Q: The target is a polymerase beta nucleotidyltransferase domain-containing protein from Bacillota: MIPFIEEIEDIKNQLIKLYNPSKIILFGSCAKGIAKKDSDIDLCVIGDYDNKKNRLMDMLINIESYRDIDFILYRETEWIKYIQDTATFASLINREGVVLYG

The starting binder is a nanobody, numbered sequentially along its chain: QVQLVESGGALVQPGGSLRLSCAASGFTSRIRLMRWYRQAPGKEREWVAAIMRRMRSTTYEDSVKGRFTISRDDARNTVYLQMNSLKPEDTAVYYCAALDSENVNSDDGDYGEDHWGQGTQVTVSS

Modelled complex:
């Protein structure tokens, strides 16, 4: 059972509306069902990014949530390449995360 | 800045066991992934194992699967590599590396600059 599911769904809907991502994956403690009361929400957001730092800053300003969100951003082309390499962070997210959208 | 210090390298006989340690210090809260690499003389550096910093998710290169185990002690900011059933082919300098959130969210992504230790020598006598 995913903790904080109503808040996570709300964040997902905001991301879709504002940024039209290709895929959203929940990972970390929430995805594993071991989140604590003050745990961050870990979200991997795959999309078409010109500048990841600028997009990250925009997301931190505009996404509203009660909890801190830890965003990890991948371009679609990066994602496809990284998930084929077991040494990458993306491959672990792909193996163990929960796809929320896409 | 993150500093990584490996220890535990030694001379061991084939079939033996050894545990390597990688102690992290500095701004460690941003580390997402800890990895072990190794480099044998005259060979390219190769990836060995990885562990997510805050979770127990692990992955291994095929040739070490079942023999090596990566683990962590969060209280000590230390990552371990337990190496069992050692073979002469495992002889190498072993390096630990840390991938932080700044690197992941940069244009270099998961292949961006890691923080590296100095390495520790493992020798498995034939």
């Amino acid at each position: 059972m995913i903790p904080f599911i109503e808040e996570i769904e709300d964040i997902k809907n905001q991301l879709i509306k504002l940024y039209n991502p290709s895929k959203i994956i929940l990972f970390g403690s929430c995805a594993k069902g071991i989140a604590k009361k003050d745990s961050d929400i870990d979200l991997c957001v795959i999309g078409d990014y010109d500048n990841k730092k600028n997009r990250l800053m925009d997301m931190l300003i505009n996404i509203e949530s009660y909890r801190d969100i830890d965003f990890i951003l991948y371009r679609e082309t990066e994602w496809i390449k990284y998930i084929q390499d077991t040494a990458t962070f993306a491959s672990l997210i792909n193996r163990e995360g929960v796809v929320l959208y896409g | 800045q993150v500093q990584l210090v490996e220890s535990g390298g030694a001379l061991v006989q084939p079939g033996g066991s050894l545990r390597l340690s990688c102690a992290a210090s500095g701004f460690t809260s941003r580390i997402r992934l800890m990895r072990w690499y190794r480099q044998a003389p005259g060979k390219e550096r190769e990836w060995v194992a990885a562990i997510m910093r805050r979770m127990r998710s692990t992955t291994y290169e095929d040739s070490v699967k079942g023999r090596f185990t990566i683990s962590r002690d969060d209280a000590r900011n230390t990552v371990y590599l337990q190496m069992n059933s050692l073979k002469p082919e495992d002889t190498a300098v072993y390096y630990c590396a840390a991938l932080d959130s700044e690197n992941v969210n940069s244009d270099d992504g998961d292949y961006g600059e890691d923080h590296w230790g100095q390495g520790t020598q493992v020798t498995v006598s034939s």

A: All structures and binding changes here are computational predictions, not measurements.

Q: What does Tyr111→Val do in the binder's CDR3?

A: This mutant is predicted to bind far more weakly. Tyr111 lies against the target's Lys81, Tyr82, Asp85 and Thr88, and hydrogen-bonds to Asp85. Valine has neither the ring's reach nor its hydroxyl, which may be why no reliable complex emerges. The starting design remains the baseline.

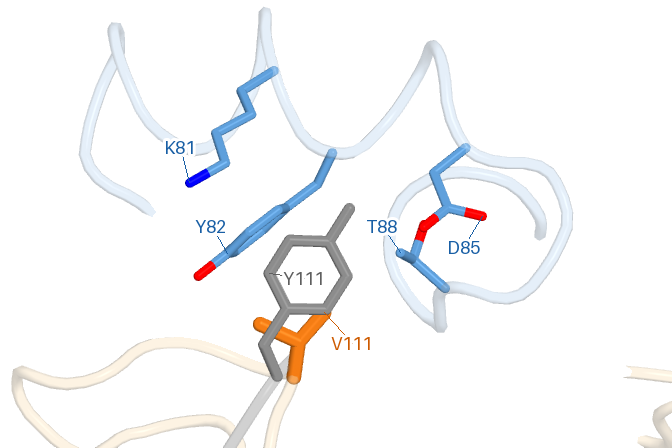
Tyr111→Val near target Lys81, Tyr82, Asp85 and Thr88, with the old side chain gray, the new one orange and target residues blue. These views use one predicted model apiece and draw its polar contacts as dashes; the text follows the consensus of the predictions, so the two can differ.

Q: And Asn105→Val, in the same loop?

A: It is a much poorer predicted binder. Asn105 touches the target's Leu56 and hydrogen-bonds to the backbone of its strand residues Phe71 and Leu73. The mutant's placement is uncertain, but valine's side chain cannot supply the polar partner that this backbone probably needs.

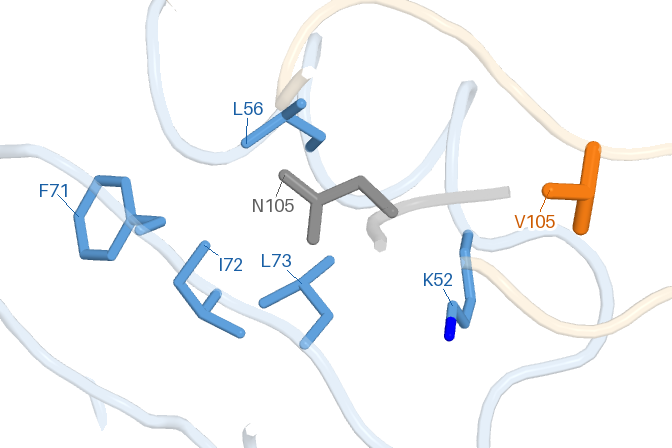
Asn105→Val overlaid on the baseline pose, near target Leu56, Phe71 and Leu73.

Q: How does Arg35→Met/Thr58→Trp/Asp108→Ile fare, with a substitution in each CDR?

A: It is predicted to diminish binding sharply. In the baseline, Arg35 hydrogen-bonds to the backbone of target Ala87, while the backbones of Thr58 and Asp108 bond to target Arg95 and Tyr82, respectively. The mutant has no dependable pose, and no one substitution can be blamed.

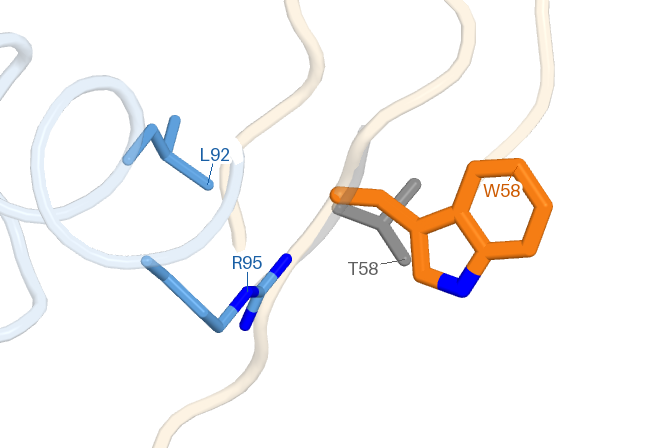
Thr58→Trp overlaid on the baseline pose, beside target Leu92 and Arg95.

Q: What about Met55→Gly/Val104→Leu?

A: This pair is predicted to bind far more tightly and becomes the baseline. In CDR2, Met55 rests against target Gly28, Ser29 and Lys32, which glycine only brushes. In CDR3, Leu104 keeps valine's contacts with target Ile72 and Phe89, but loses the one with Tyr74 and a backbone hydrogen bond to Lys52. Leucine may fit that hydrophobic patch better, or glycine may relieve crowding; their effects cannot be separated.

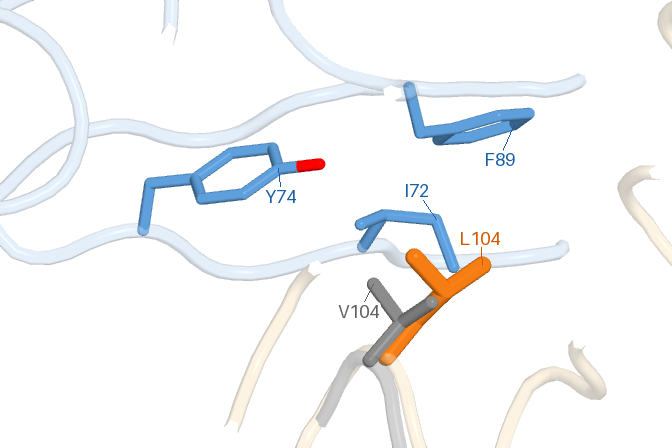
Val104→Leu among target Ile72, Tyr74 and Phe89.

Q: What happens with Arg54→Lys in CDR2?

A: Predicted binding is essentially unchanged, so the baseline keeps arginine. Both side chains form salt bridges with the target's Asp40, Asp42 and Asp70, while close packing shifts from Asp40 to Asp42. This acidic cluster seems to accept either positive group.

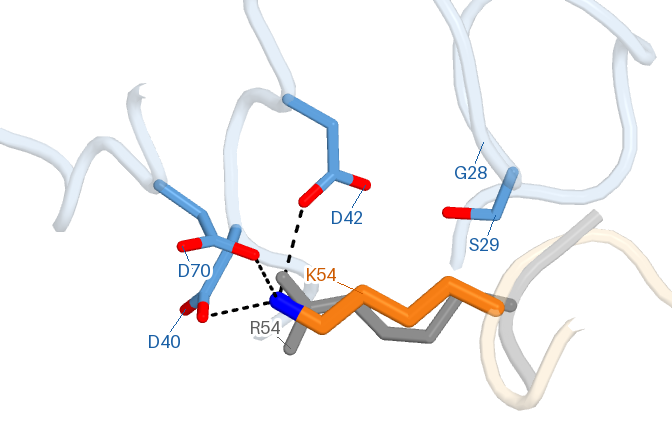
Arg54→Lys beside target Asp40, Asp42 and Asp70.

Q: And Asn105→Ser/Asp108→Gly?

A: The mutant is predicted to bind much more weakly. It cannot be placed with confidence, leaving the fate of the old contacts unknown. Serine may be too short to reproduce asparagine's bonds to target Phe71 and Leu73, and glycine may loosen the backbone that meets target Tyr82.

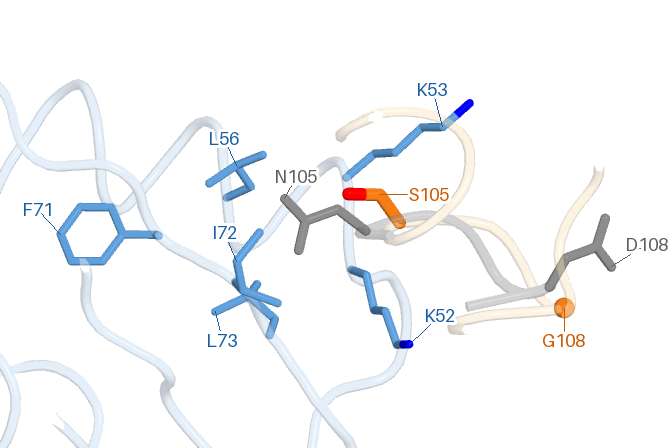
Asn105→Ser/Asp108→Gly with target Lys52, Leu56, Phe71 and Leu73.

Q: How does Leu104→Asp compare with the baseline?

A: It makes a far poorer predicted binder. Leucine sits against target Ile72 and Phe89, whereas the aspartate mutant finds no convincing pose. Burying a charge against these nonpolar side chains would mean shedding water with little in return, a likely cause.

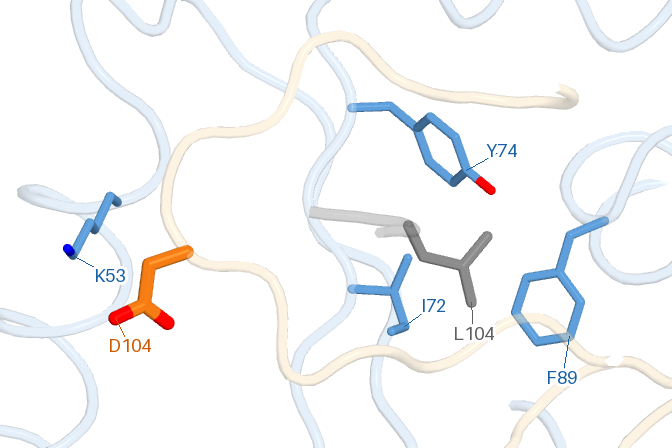
Leu104→Asp overlaid on the baseline pose, near target Ile72, Tyr74 and Phe89.

Q: What comes of Thr59→Val/Asn105→Phe/Tyr111→His?

A: Together they are predicted to diminish binding greatly. In the baseline, CDR2's Thr59 touches target Leu92, Asn105 bonds to the target strand, and Tyr111 bonds to target Asp85. The new arrangement is unresolved. Losing the amide and the tyrosine hydroxyl plausibly matters, though neither loss is isolated here.

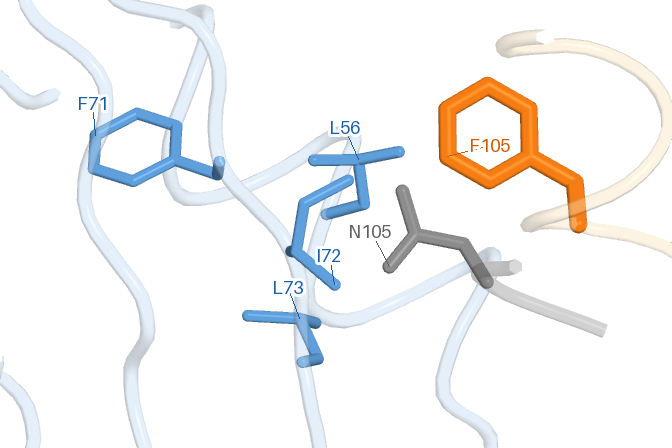
Asn105→Phe overlaid on the baseline pose, near target Leu56, Phe71, Ile72 and Leu73.

Q: What does Arg56→Gly do in CDR2?

A: It is predicted to boost binding and joins the baseline. Arginine's contact with target Ile34 disappears, glycine merely grazes target Lys32, and the binder's Tyr111 no longer packs against target Asp85. These contacts do not explain the gain. Glycine might let the loop turn more comfortably, or help by removing a positive charge near that lysine.

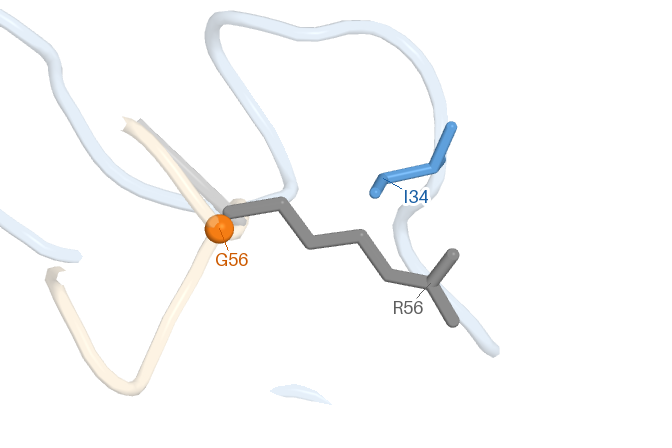
Arg56→Gly beside target Ile34.

Q: And Arg54→Lys/Asn103→Ser/Asp114→Glu?

A: This is a better predicted binder, and all three substitutions carry forward. Lys54 retains the salt bridges to target Asp40, Asp42 and Asp70. CDR3 positions 103 and 114 have no consistent contact with the target before or after. Lysine alone makes little difference on the earlier baseline, and the contacts leave this improvement unexplained.

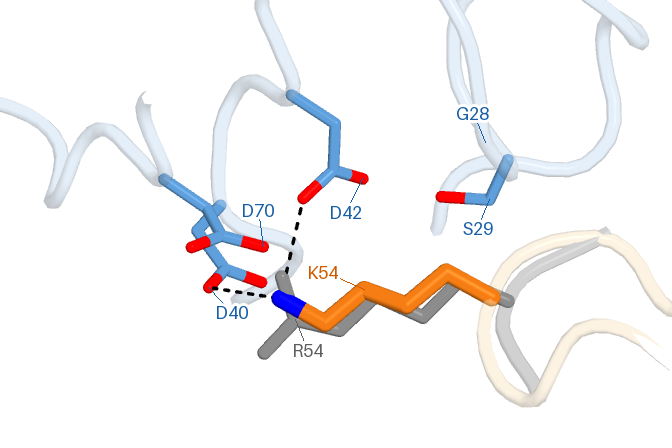
Arg54→Lys with target Gly28, Ser29, Asp40, Asp42 and Asp70.

Q: How does Asn105→Leu fare?

A: It is predicted to bind more weakly. Leucine touches target Lys52 and Leu56 but gives up the hydrogen bonds to the Phe71 and Leu73 backbone. Binder positions 104 and 105 also both lose contact with target Ile72. Binder Asp110 and Tyr111 gain contacts nearby, but these apparently cannot replace asparagine's hold on the strand.

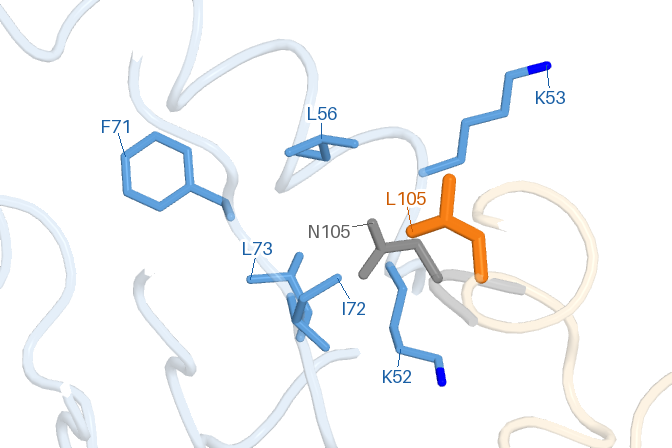
Asn105→Leu among target Lys52, Leu56, Phe71, Ile72 and Leu73.

Q: What about Arg35→Phe/Thr59→Gln?

A: A much poorer predicted binder results. In the current baseline, Arg35 and Thr59 hydrogen-bond to the backbone of a target loop, at Ala87 and Thr86 respectively, and Thr59 also touches target Leu92. Phenylalanine cannot make such a bond and glutamine may be too long, but there is no trustworthy pose to confirm either idea.

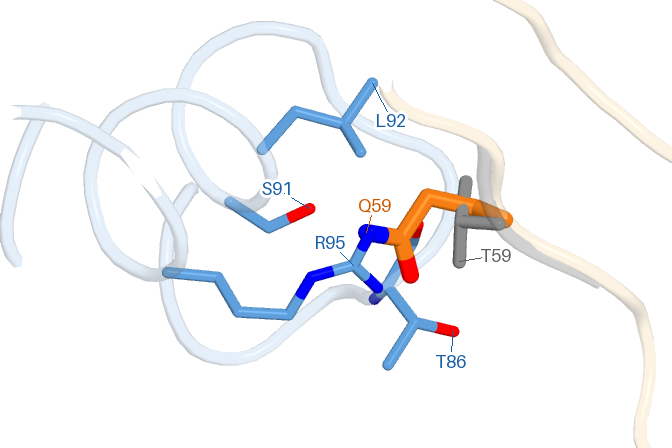
Thr59→Gln overlaid on the baseline pose, near target Thr86, Leu92 and Arg95.

Q: What is the effect of Arg32→Phe/Ser57→Arg/Thr59→Tyr?

A: The combination is predicted to bind far more weakly. In the baseline, CDR1's Arg32 pairs with target Asp70 and touches Phe89, while CDR2's Ser57 hydrogen-bonds to target Lys32 and Glu96. The mutant has no well-defined placement. Large side chains replacing the compact Ser57 and Thr59 could crowd the target's helices.

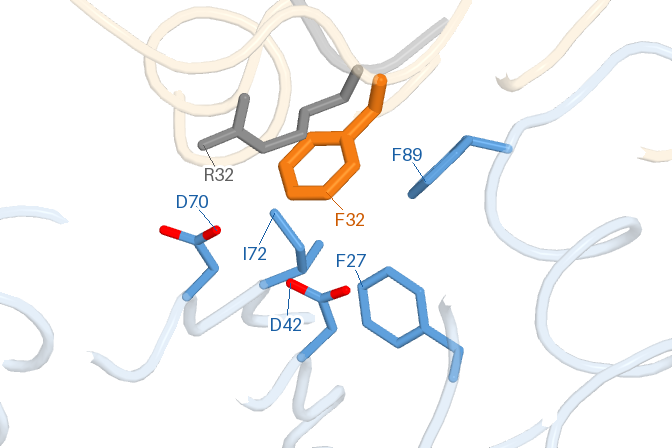
Arg32→Phe near target Asp42, Asp70, Ile72 and Phe89.

Q: And Arg32→Tyr/Gly55→Ala?

A: These are predicted to diminish binding substantially. Tyr32 lies against target Ile72 and Phe89 but loses the Asp70 salt bridge. Ala55 keeps glycine's backbone hydrogen bond to target Lys32 and adds packing against Gly28 and Lys32. More contact need not mean a better fit: either the ring or the methyl group could be awkward to accommodate.

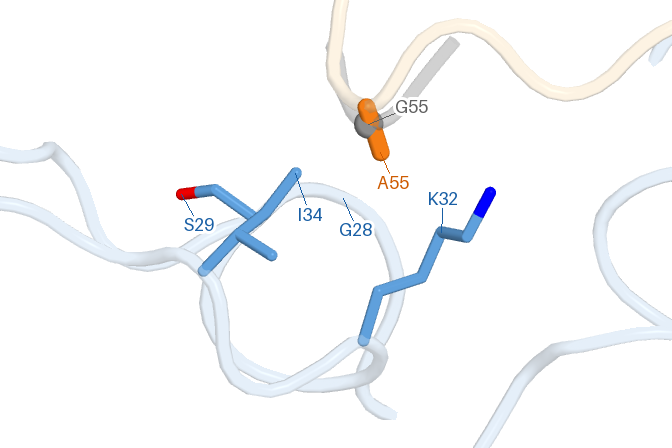
Gly55→Ala beside target Gly28, Ser29, Lys32 and Ile34.

Q: What happens with Gly109→Ser/Asp110→Phe in CDR3?

A: The mutant is a far poorer predicted binder. Asp110 nestles among target Tyr74, Tyr82, Thr88 and Phe89, hydrogen-bonding to Tyr74 and the backbone of Phe89 and Ala90. Phenylalanine touches only target Lys81, and binder Asp108 loses its bond to target Tyr82. Position 109 makes only glancing contact either way. The lost aspartate network is the likelier cause, although serine could also alter the loop.

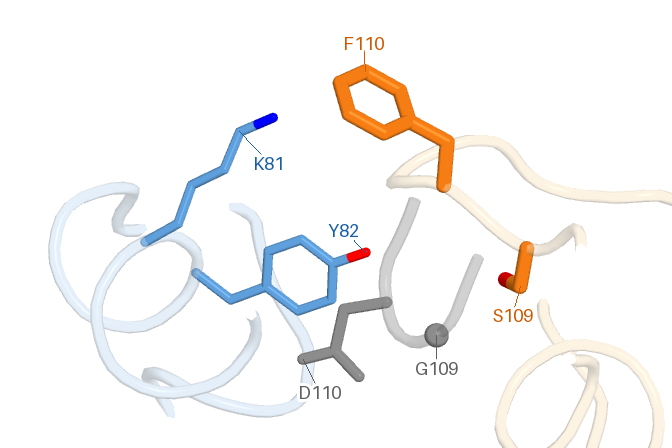
Gly109→Ser/Asp110→Phe near target Lys81 and Tyr82, with the baseline binder overlaid on the mutant's pose.

Q: How does Arg32→Gln/Asp107→Glu compare?

A: It is predicted to bind about as tightly, and the baseline stands. Gln32 still touches target Phe89 but loses the Asp70 salt bridge. In CDR3, Glu107 preserves aspartate's pairing with target Arg75, and Asp110 gains a backbone bond to target Tyr82. Arg32's salt bridge therefore looks dispensable, unless the other substitution compensates.

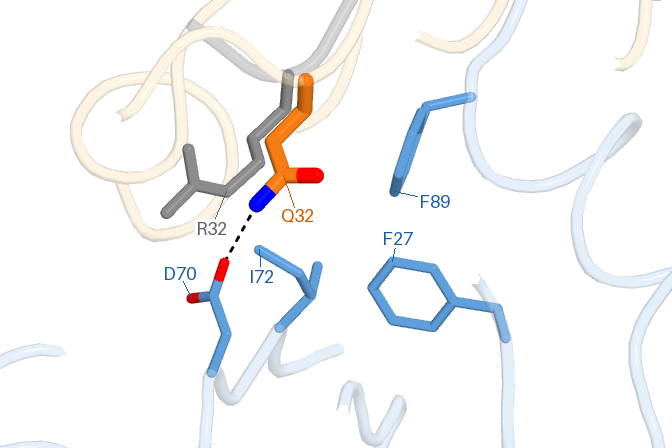
Arg32→Gln near target Phe27, Asp70, Ile72 and Phe89.

Q: What about Leu104→Pro/Asp107→Thr/Asp108→Ser?

A: Much weaker binding is predicted. The substitutions remove the leucine facing target Ile72 and Phe89 and the charge facing target Arg75, and alter the residue whose backbone meets target Tyr82. Proline could also distort CDR3. No credible complex forms in the prediction, and the causes remain entangled.

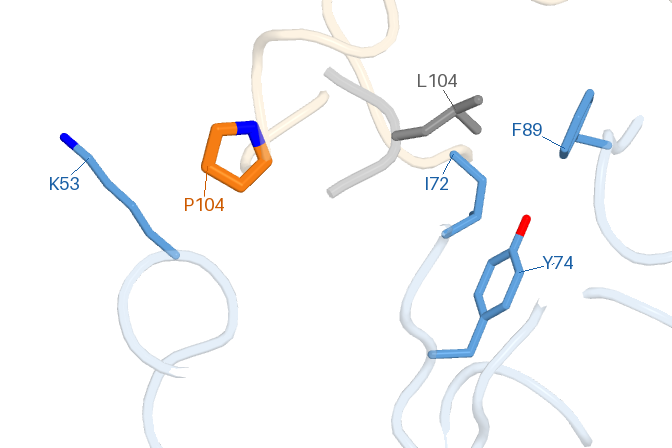
Leu104→Pro overlaid on the baseline pose, near target Ile72, Tyr74 and Phe89.

Q: And Ser57→Met/Gly109→Phe?

A: This pair is predicted to diminish binding markedly. Met57 touches target Lys32 and Glu96 without serine's hydrogen bonds, while Phe109 gains a backbone bond to target Tyr82. Neighbors rearrange too: binder Thr58 loses its bond to target Arg95, Thr59 switches from target Thr86 to Arg95, and Asp107 replaces Ser106 in bonding to target Lys52. The added bulk seems to disturb both loops.

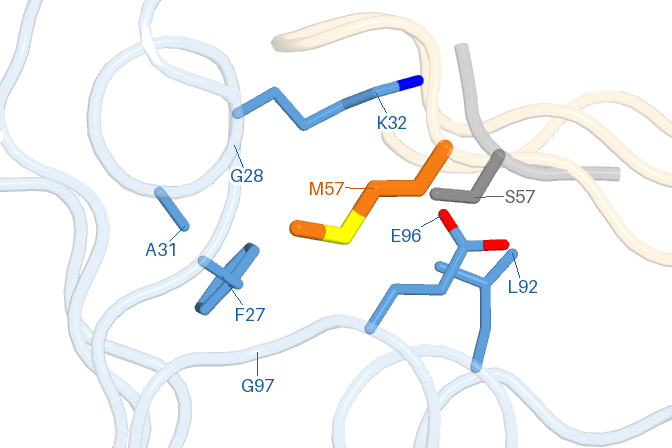
Ser57→Met among target Lys32, Leu92 and Glu96.

Q: What does Leu33→Gly/Ser57→Leu do?

A: It is predicted to bind far more weakly. Glycine gives up most of CDR1 Leu33's contact with target Phe89. Binder Arg32 and Leu104 also leave that ring as Arg35 and Leu99 meet it, and Lys54 loses its salt bridge to target Asp70. Leu57 trades serine's hydrogen bonds for packing against target Lys32, Leu92 and Glu96. Either substitution could be responsible.

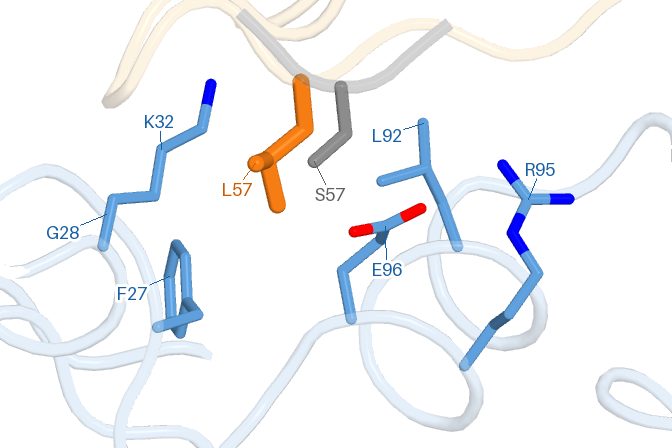
Ser57→Leu among target Lys32, Leu92, Arg95 and Glu96.

Q: Which design comes out best overall?

A: The one carrying Arg54→Lys/Met55→Gly/Arg56→Gly/Asn103→Ser/Val104→Leu/Asp114→Glu. It is predicted to bind far more tightly than the start, with a confidently modelled interface.

Its sequence is: QVQLVESGGALVQPGGSLRLSCAASGFTSRIRLMRWYRQAPGKEREWVAAIMRKGGSTTYEDSVKGRFTISRDDARNTVYLQMNSLKPEDTAVYYCAALDSESLNSDDGDYGEEHWGQGTQVTVSS

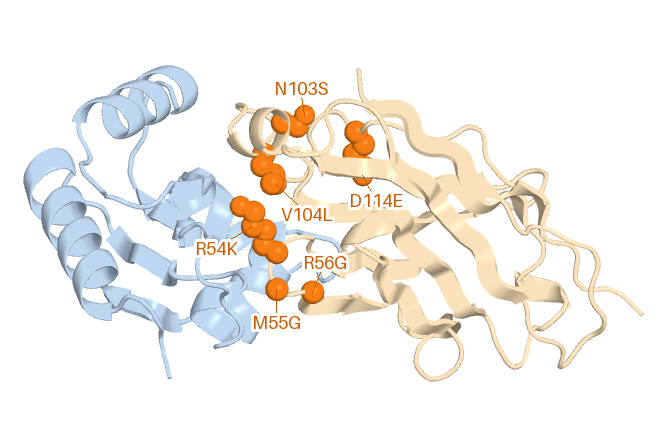
The whole final complex, with the target pale blue, the binder pale orange and side chains that differ from the start as orange spheres.

Q: What does this target want from a binder?

A: The predictions favor hydrophobic packing around the target's Phe89, supplied by binder Leu33, Met52 and Leu104, bordered by well-placed polar groups. Single substitutions give the clearest evidence, supporting a nonpolar side chain at 104, asparagine at 105 to bond with the target strand's backbone, and tyrosine at 111 to reach target Tyr82 and Asp85. Combined substitutions suggest, less firmly, keeping the hydrogen bonds of binder Arg35, Ser57, Thr59 and Asp110.

Some charged positions appear more accommodating. Either arginine or lysine at 54 serves the target's acidic cluster, and either acid at 107 pairs with target Arg75. Glycine is favored at binder position 56 and, with Leu104, at 55.

The predictions disfavor aspartate at 104, hydrophobic replacements for Asn105 and a small nonpolar residue at 111. Mutants with bulky side chains at 57, 59, 109 or 110 are also much poorer predicted binders, though each carries other substitutions too.